# Minibinder substitutions against a Hymenobacter STAS/SEC14 domain protein

The target was a STAS/SEC14 domain-containing protein from Hymenobacter.

Target sequence: MTHSSVNEHPASVRTTLFERPFLTLTYDEDNRWLHAQWRGHLTLEAVREGSEEVLALVRTHRYQRLLNDNTRVTELGLSEEQQAGYQIMHLLFEAGLHYLAWIYAPVPQGRSYAENSVAVAGWPLILTFEEYETAAEWLRQAP

Starting binder sequence: GLTRAEHLVATYRIYAEVQKRFGATVEQIRRTERQVVNQVRRSLPPDEAARAIAEVRRLFDEAVA

The predicted pose of the binder on its target:
């Protein structure tokens, strides 16, 4: 009996909503954010599939916060033109997303990938970070 | 509540404060400031943007002090 007086069992949990070799989507109930953990070699097809799923989940659940975690990405297989084609940010905002914390991929193109995405967005509010802890702290405090 | 401009500035205050607390260098903070200024310019009408940018620059100056 280790848990709250409200219900006998559930404390806050992280719920896995989507799983592929290149992406895990988890909802963090305590922090009220969607966590997108990308990994490995990101091809255009992987990014398209993952981004479509992120959008679908945000539309269905009206998530307001996204932790876009590229810390496990080892290679970006997207051209700069393919990176700059992000119409999805406006769709995410319309679906209810207000804040997006983008943690850089630790690869030579990781910063430019993030910056190209941020450069085209007016909303949601997208801020970039080098480390998970910094991103998480900002996203928890976002208004 | 807050106007759109006030909301943006409040969010960027938190961003600047978090960057400082986690030991960002002056160079990193100034790079971040540039990105934020561009975002404000795209997000608000010109007069509102100019006032918000002035406040953002002040916040980031404090963060590097």

All structures and binding outcomes here were predicted by computer, not measured.

## The target's L125–F129 strand and W138 helix

The first step combined T11G and Y12F in binder helix 1, and the predicted binding call was a large gain. T11 had rested against target L125 and W138, whereas G11 hydrogen-bonded to W138 through its backbone. Y12 had lain against target L125 and L127, while F12 only grazed L125. Removing the threonine side chain may have let the helix approach the tryptophan more closely, although neither substitution was tested alone. The pair was carried forward in the incumbent, the best design so far.

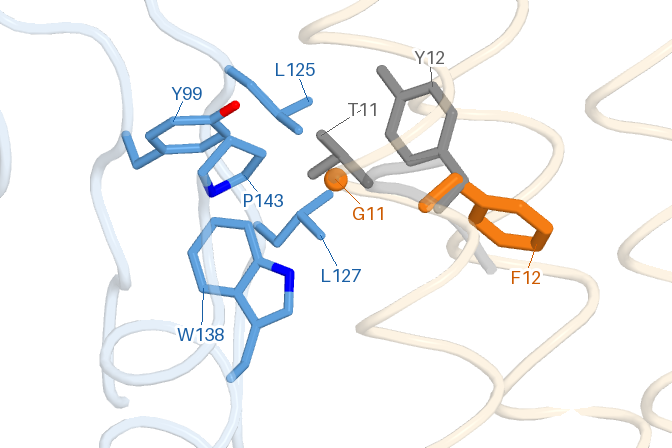
T11G and Y12F near target Y99, L125, L127, W138 and P143, with old side chains in gray, new ones in orange and target residues in blue. Here and below, any dashes link polar atoms that lie close in one sampled model; the description keeps to bonds found in a majority of the models.

The variant with V18Y in helix 1 and Q35I in helix 2 was predicted to bind far less avidly than the incumbent. V18 had sat against target E137, and Q35 had brushed target V118, I126 and T128. The variant could not be placed reliably on the target, so there were no new contacts to interpret. Added bulk at position 18, the loss of a polar group at 35, or both could have been responsible.

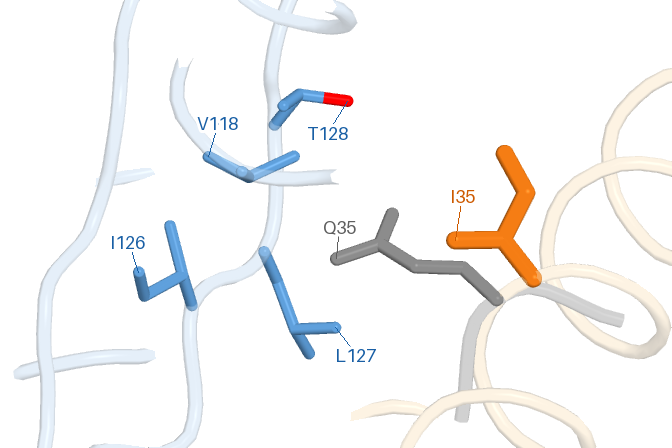
Q35I near target V118, I126, L127 and T128, with the variant laid onto the earlier design's pose.

Swapping in Y15F on helix 1 was expected to leave a much weaker binder. The substitution removed only a hydroxyl, and the ring still lay against target L127 and F129. Elsewhere, binder F12 settled against target L125 and L127, while binder T32 came away from L127. These modest changes did not explain so large a loss.

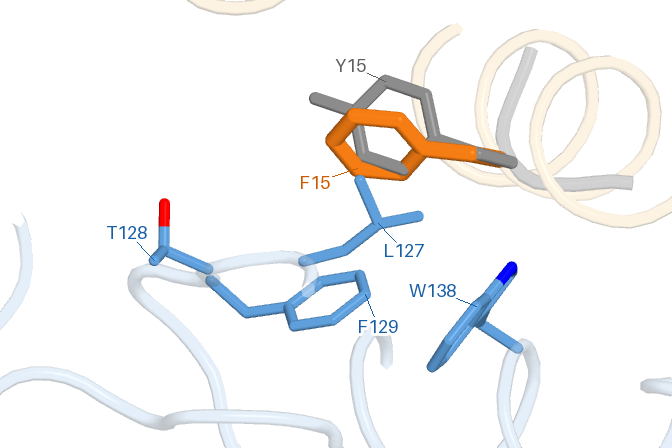
Y15F beside target L127, T128, F129 and W138.

For I14A in helix 1 with S43Q in helix 2, the computed call was a large loss. I14 had touched target W138 and Q141, but alanine reached only Q141. Q43 kept the serine's contact with target G122, hydrogen-bonded to its backbone and reached W123. Lost hydrophobic contact with W138 was a plausible cost, though it could not be separated from the effect of the longer side chain at 43.

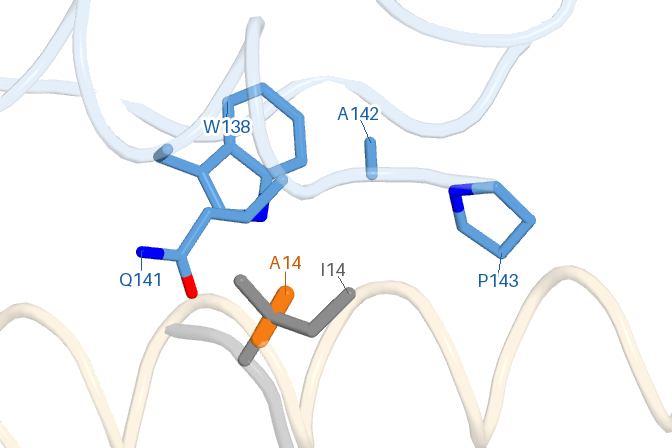
I14A beside target W138, Q141, A142 and P143.

## Around target E137, G122 and Y99

The F22H variant, altered in helix 1, was predicted to bind about as well as the incumbent. The phenylalanine had leaned on target E133 and E137. Histidine instead touched T134 and hydrogen-bonded to E137, and binder V18 also gained contact with T134. This polar stretch of target helix seemed to accept either ring. With no clear advantage, the substitution was not kept.

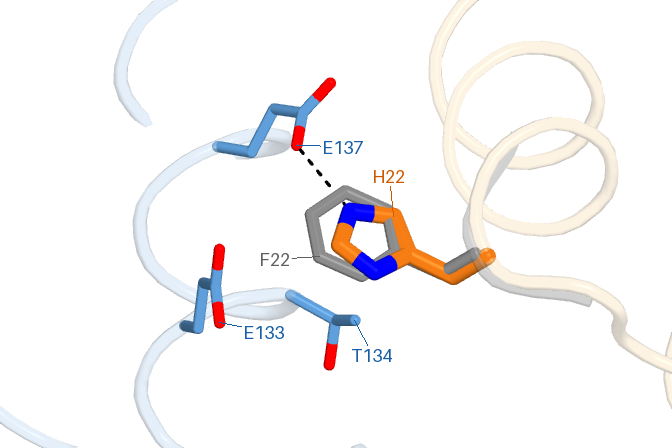
F22H beside target E133, T134 and E137.

Introducing R42L in helix 2 left a much weaker binder in the model. The arginine had hydrogen-bonded to the backbone of target A119, whereas leucine only skimmed A119 through G122. Backbone carbonyls at the end of a helix are often available to a long hydrogen-bond donor, and a leucine side chain cannot serve them, which probably accounted for the loss. A new contact between binder R21 and target E137 did not make up for it.

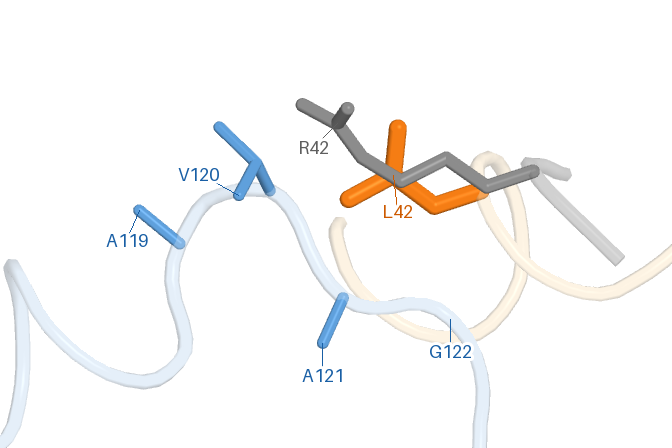
R42L beside target A119, V120, A121 and G122.

The predicted call for L8V in helix 1 with Q39Y in helix 2 was no change. Position 8 exchanged contact with target L125 for W123. Y39 gave up the glutamine's hydrogen bond to the target I126 backbone, bonded instead to the backbone of G122, W123 and P124, and lay against G122, W123 and L125. The more extensive contacts brought no net benefit, though the two substitutions could have offset each other. The incumbent stayed.

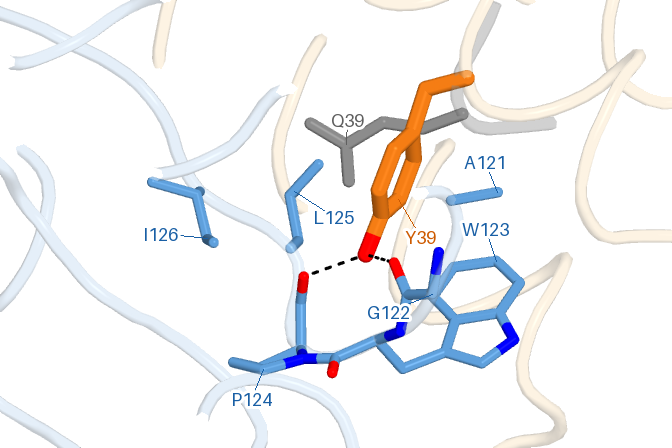
Q39Y beside the target stretch from A121 to I126.

With H7F in helix 1, the binder was expected to bind far less avidly than the incumbent. H7 had nestled against target H98 and Y99 and hydrogen-bonded to Y99. Phenylalanine still touched Y99 but lost both the bond and the H98 contact. The site appeared to need the polar ring nitrogens of histidine, for which aromatic bulk was a poor replacement.

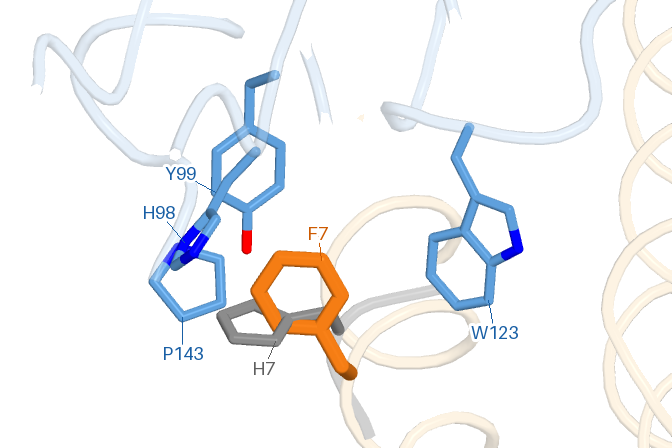
H7F beside target H98, Y99, W123 and P143.

Swapping in S43K on helix 2 gave a much weaker predicted binder. Serine had simply rested on target G122, while lysine also reached W123 and hydrogen-bonded to the backbone of A121 and G122. Those added contacts did not explain the result. Together with the earlier variant containing S43Q, however, this step suggested that long side chains suited this spot on the target loop poorly.

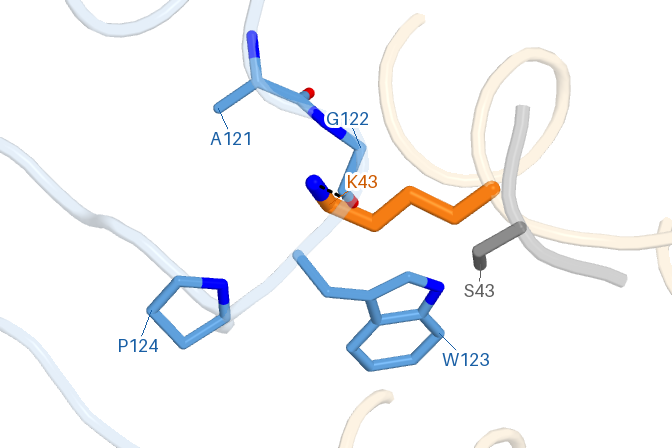
S43K beside target A121, G122, W123 and P124.

## Binder helix 1 and the target's C-terminal end

The modelled binding call for I14M in helix 1 was a large loss. Methionine kept the contact with target Q141 but lost the one with W138, as alanine had, although binder V18 now touched the tryptophan. Since both a short side chain and a long, flexible one missed W138, the branched shape of isoleucine probably mattered more than hydrophobicity alone.

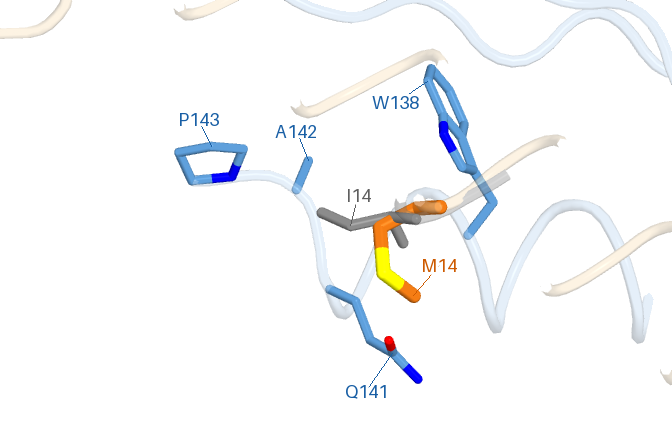
I14M beside target W138, Q141, A142 and P143.

The variant carrying L2W in the binder's opening loop and F22L in helix 1 was predicted to bind less avidly than the incumbent. W2 met target P143, as leucine had, and found no new partner. L22 touched target T134 in place of E133 and E137. A ring at 22 may have been useful for reaching E137, since histidine had been tolerated, but the tryptophan could also have contributed.

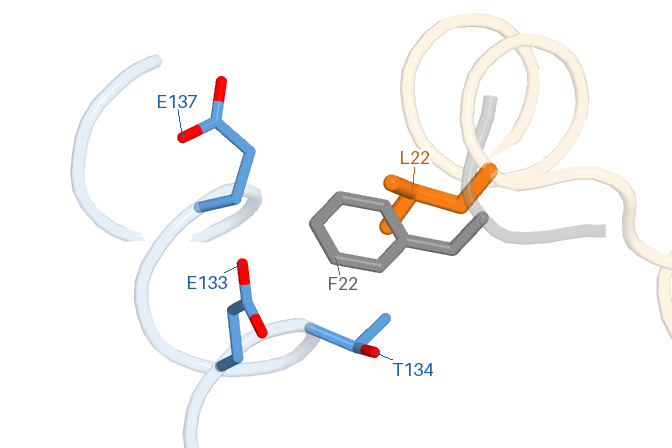
F22L beside target E133, T134 and E137.

Putting E17Q and Q19L into helix 1 was expected to leave a much weaker binder. Position 17 had no lasting contact with the target before or after, and position 19 lost only a glancing one with target T134. Farther away, binder R4 left target F93 and binder T32 left target L127. The contacts at the substituted positions did not account for the size of the drop.

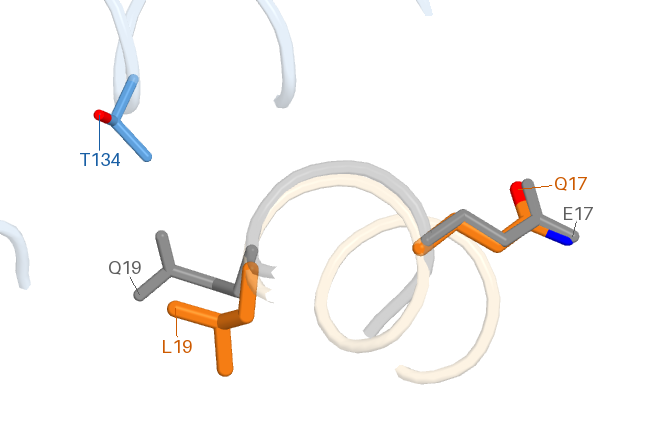
Q19L and E17Q shown with target T134.

For V18Y in helix 1 with V36Y in helix 2, the computed call was a large loss. Y18 kept the valine's contact with target E137 and added Q141. V36 had only brushed target L125 and L127, whereas Y36 pressed against both and hydrogen-bonded to W138. The binder shifted, however, and its L2, R4 and H7 lost contact with target P143, F93 and H98, respectively. The larger rings may have levered its N-terminal end away. Both variants containing V18Y fared badly, but neither isolated it.

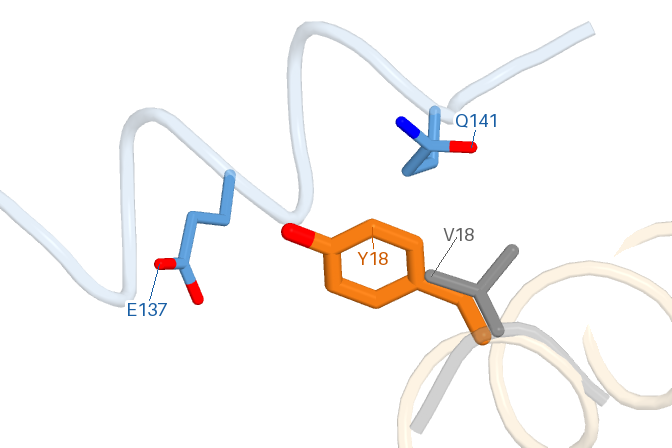
V18Y beside target E137 and Q141, with the old binder laid onto the new pose.

The A10Y variant, changed in helix 1, was modelled as binding less avidly than the incumbent. Alanine and tyrosine both rested on P143, the target's last residue. The larger side chain gained no further partner, and the contacts gave no clear reason for the decline.

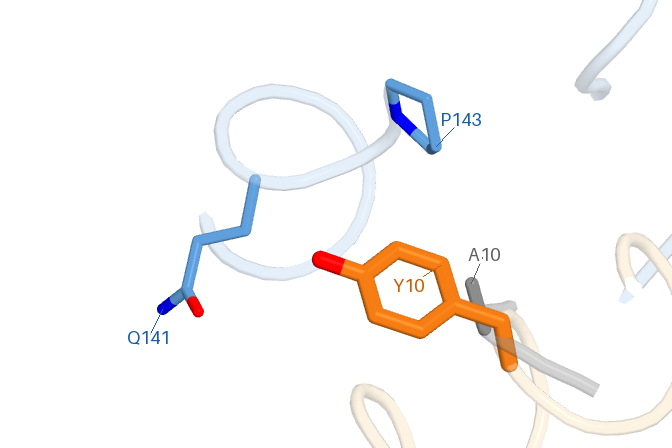
A10Y beside target Q141 and P143.

## The target's W123 loop and adjoining strand

Swapping in L8F on helix 1 was predicted to leave a stronger binder. Leucine had touched target L125, and the valine tried earlier had touched W123, but phenylalanine spanned both. Binder Q39 also gained contact with target G122. A broad aromatic ring seemed to cover this hydrophobic patch more fully than either aliphatic side chain. L8F joined T11G and Y12F in the incumbent.

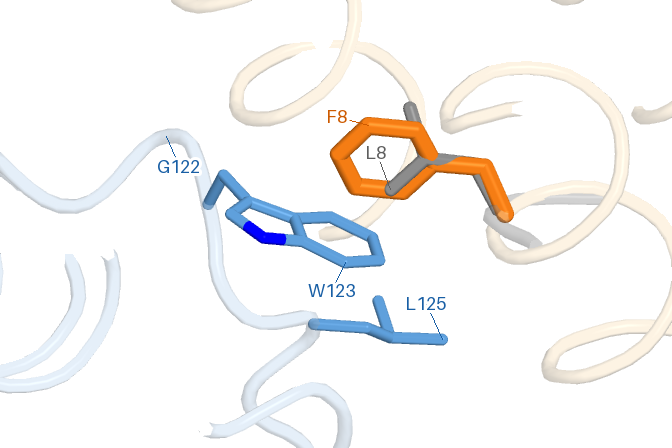
L8F beside target G122, W123 and L125.

Y15F was then tried on this incumbent, and the predicted call was no change. Either ring lay against target L127 and F129, as before. The substitution had been very costly when position 8 was leucine, so the value of the hydroxyl apparently depended on the rest of the binder, for reasons the contacts did not reveal. Y15 was retained.

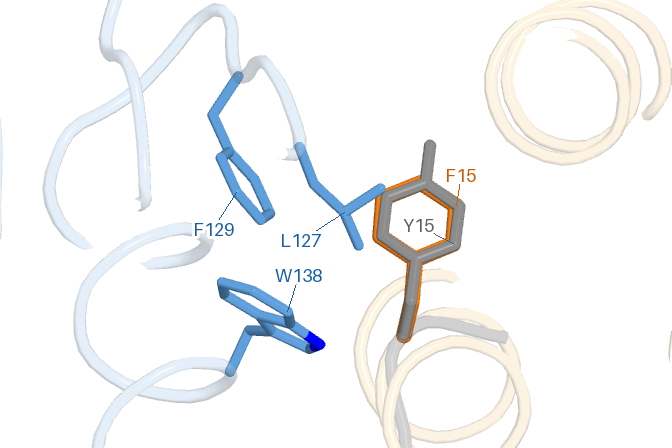
Y15F beside target L127, F129 and W138.

The variant with Q28R and R42W, both in helix 2, was expected to bind far less avidly than the incumbent. Q28 had lightly touched target E130. R42 had hydrogen-bonded to the backbone of target A119 and A121 while lying along V120 and G122. No dependable bound arrangement emerged for the variant. Losing R42 was a reasonable suspect, given the R42L result, but Q28R could not be ruled out.

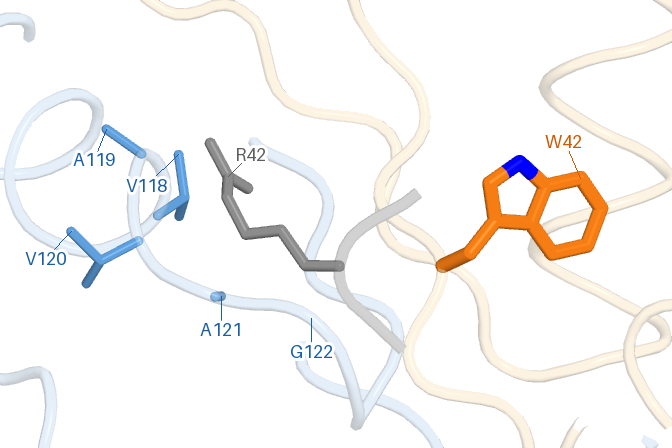
R42W near target V118 through G122, with the variant laid onto the earlier design's pose.

Introducing T32G in helix 2 gave a stronger predicted binder. Threonine had sat against target L127, which glycine scarcely reached. Nearby, binder Q28 settled onto target E130, and binder R31 met target Y104 and hydrogen-bonded to the T128 backbone, although binder R42 lost its bond to target A121. Removing the side chain may have let this part of helix 2 draw closer to the target. The substitution was kept.

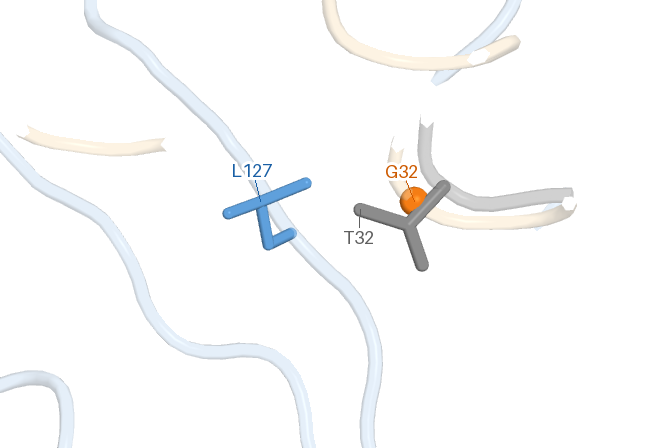
T32G beside target L127.

## The whole interface

The best design overall carried L8F, T11G, Y12F and T32G. It was predicted to bind far better than the starting binder, and its interface was modelled with confidence.

Final binder sequence: GLTRAEHFVAGFRIYAEVQKRFGATVEQIRRGERQVVNQVRRSLPPDEAARAIAEVRRLFDEAVA

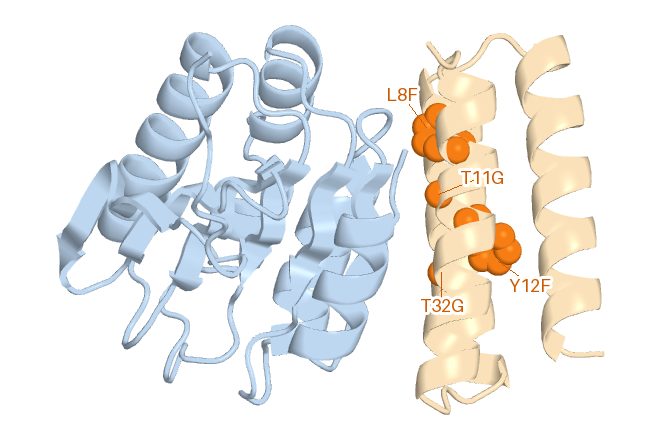
The final complex, with the target in pale blue, the binder in pale orange and the side chains that differ from the start as orange spheres.

On binder helix 1, the predictions favored a hydrogen-bonding histidine at 7 for target Y99, phenylalanine at 8 across target W123 and L125, and branched isoleucine at 14 against target W138 and Q141. An aromatic ring at 15 covered target L127 and F129, with tyrosine the safer choice across backgrounds. Position 22 accepted phenylalanine or histidine beside target E137, which also formed a salt bridge with binder R21 in the final model.

On binder helix 2, the favored contacts were largely polar and often involved the target's backbone. Arginine at 42, bonded to target A119, had the clearest support. In the final model, binder R31 and Q35 also bonded to target T128, and binder Q39 to target I126, though none was varied alone. Where the helices faced target W138 and L127, the predictions favored glycine at binder positions 11 and 32, the former tested only alongside Y12F.

The predictions argued against nonpolar replacements for binder H7 or R42, long side chains at 43 and tyrosine at 10. On the weaker evidence of paired substitutions, they also disfavored tyrosine at 18 and 36 and the combination of E17Q with Q19L. Added contacts alone were a poor guide to predicted binding, which benefited from a larger side chain at position 8 and from removing one at position 32.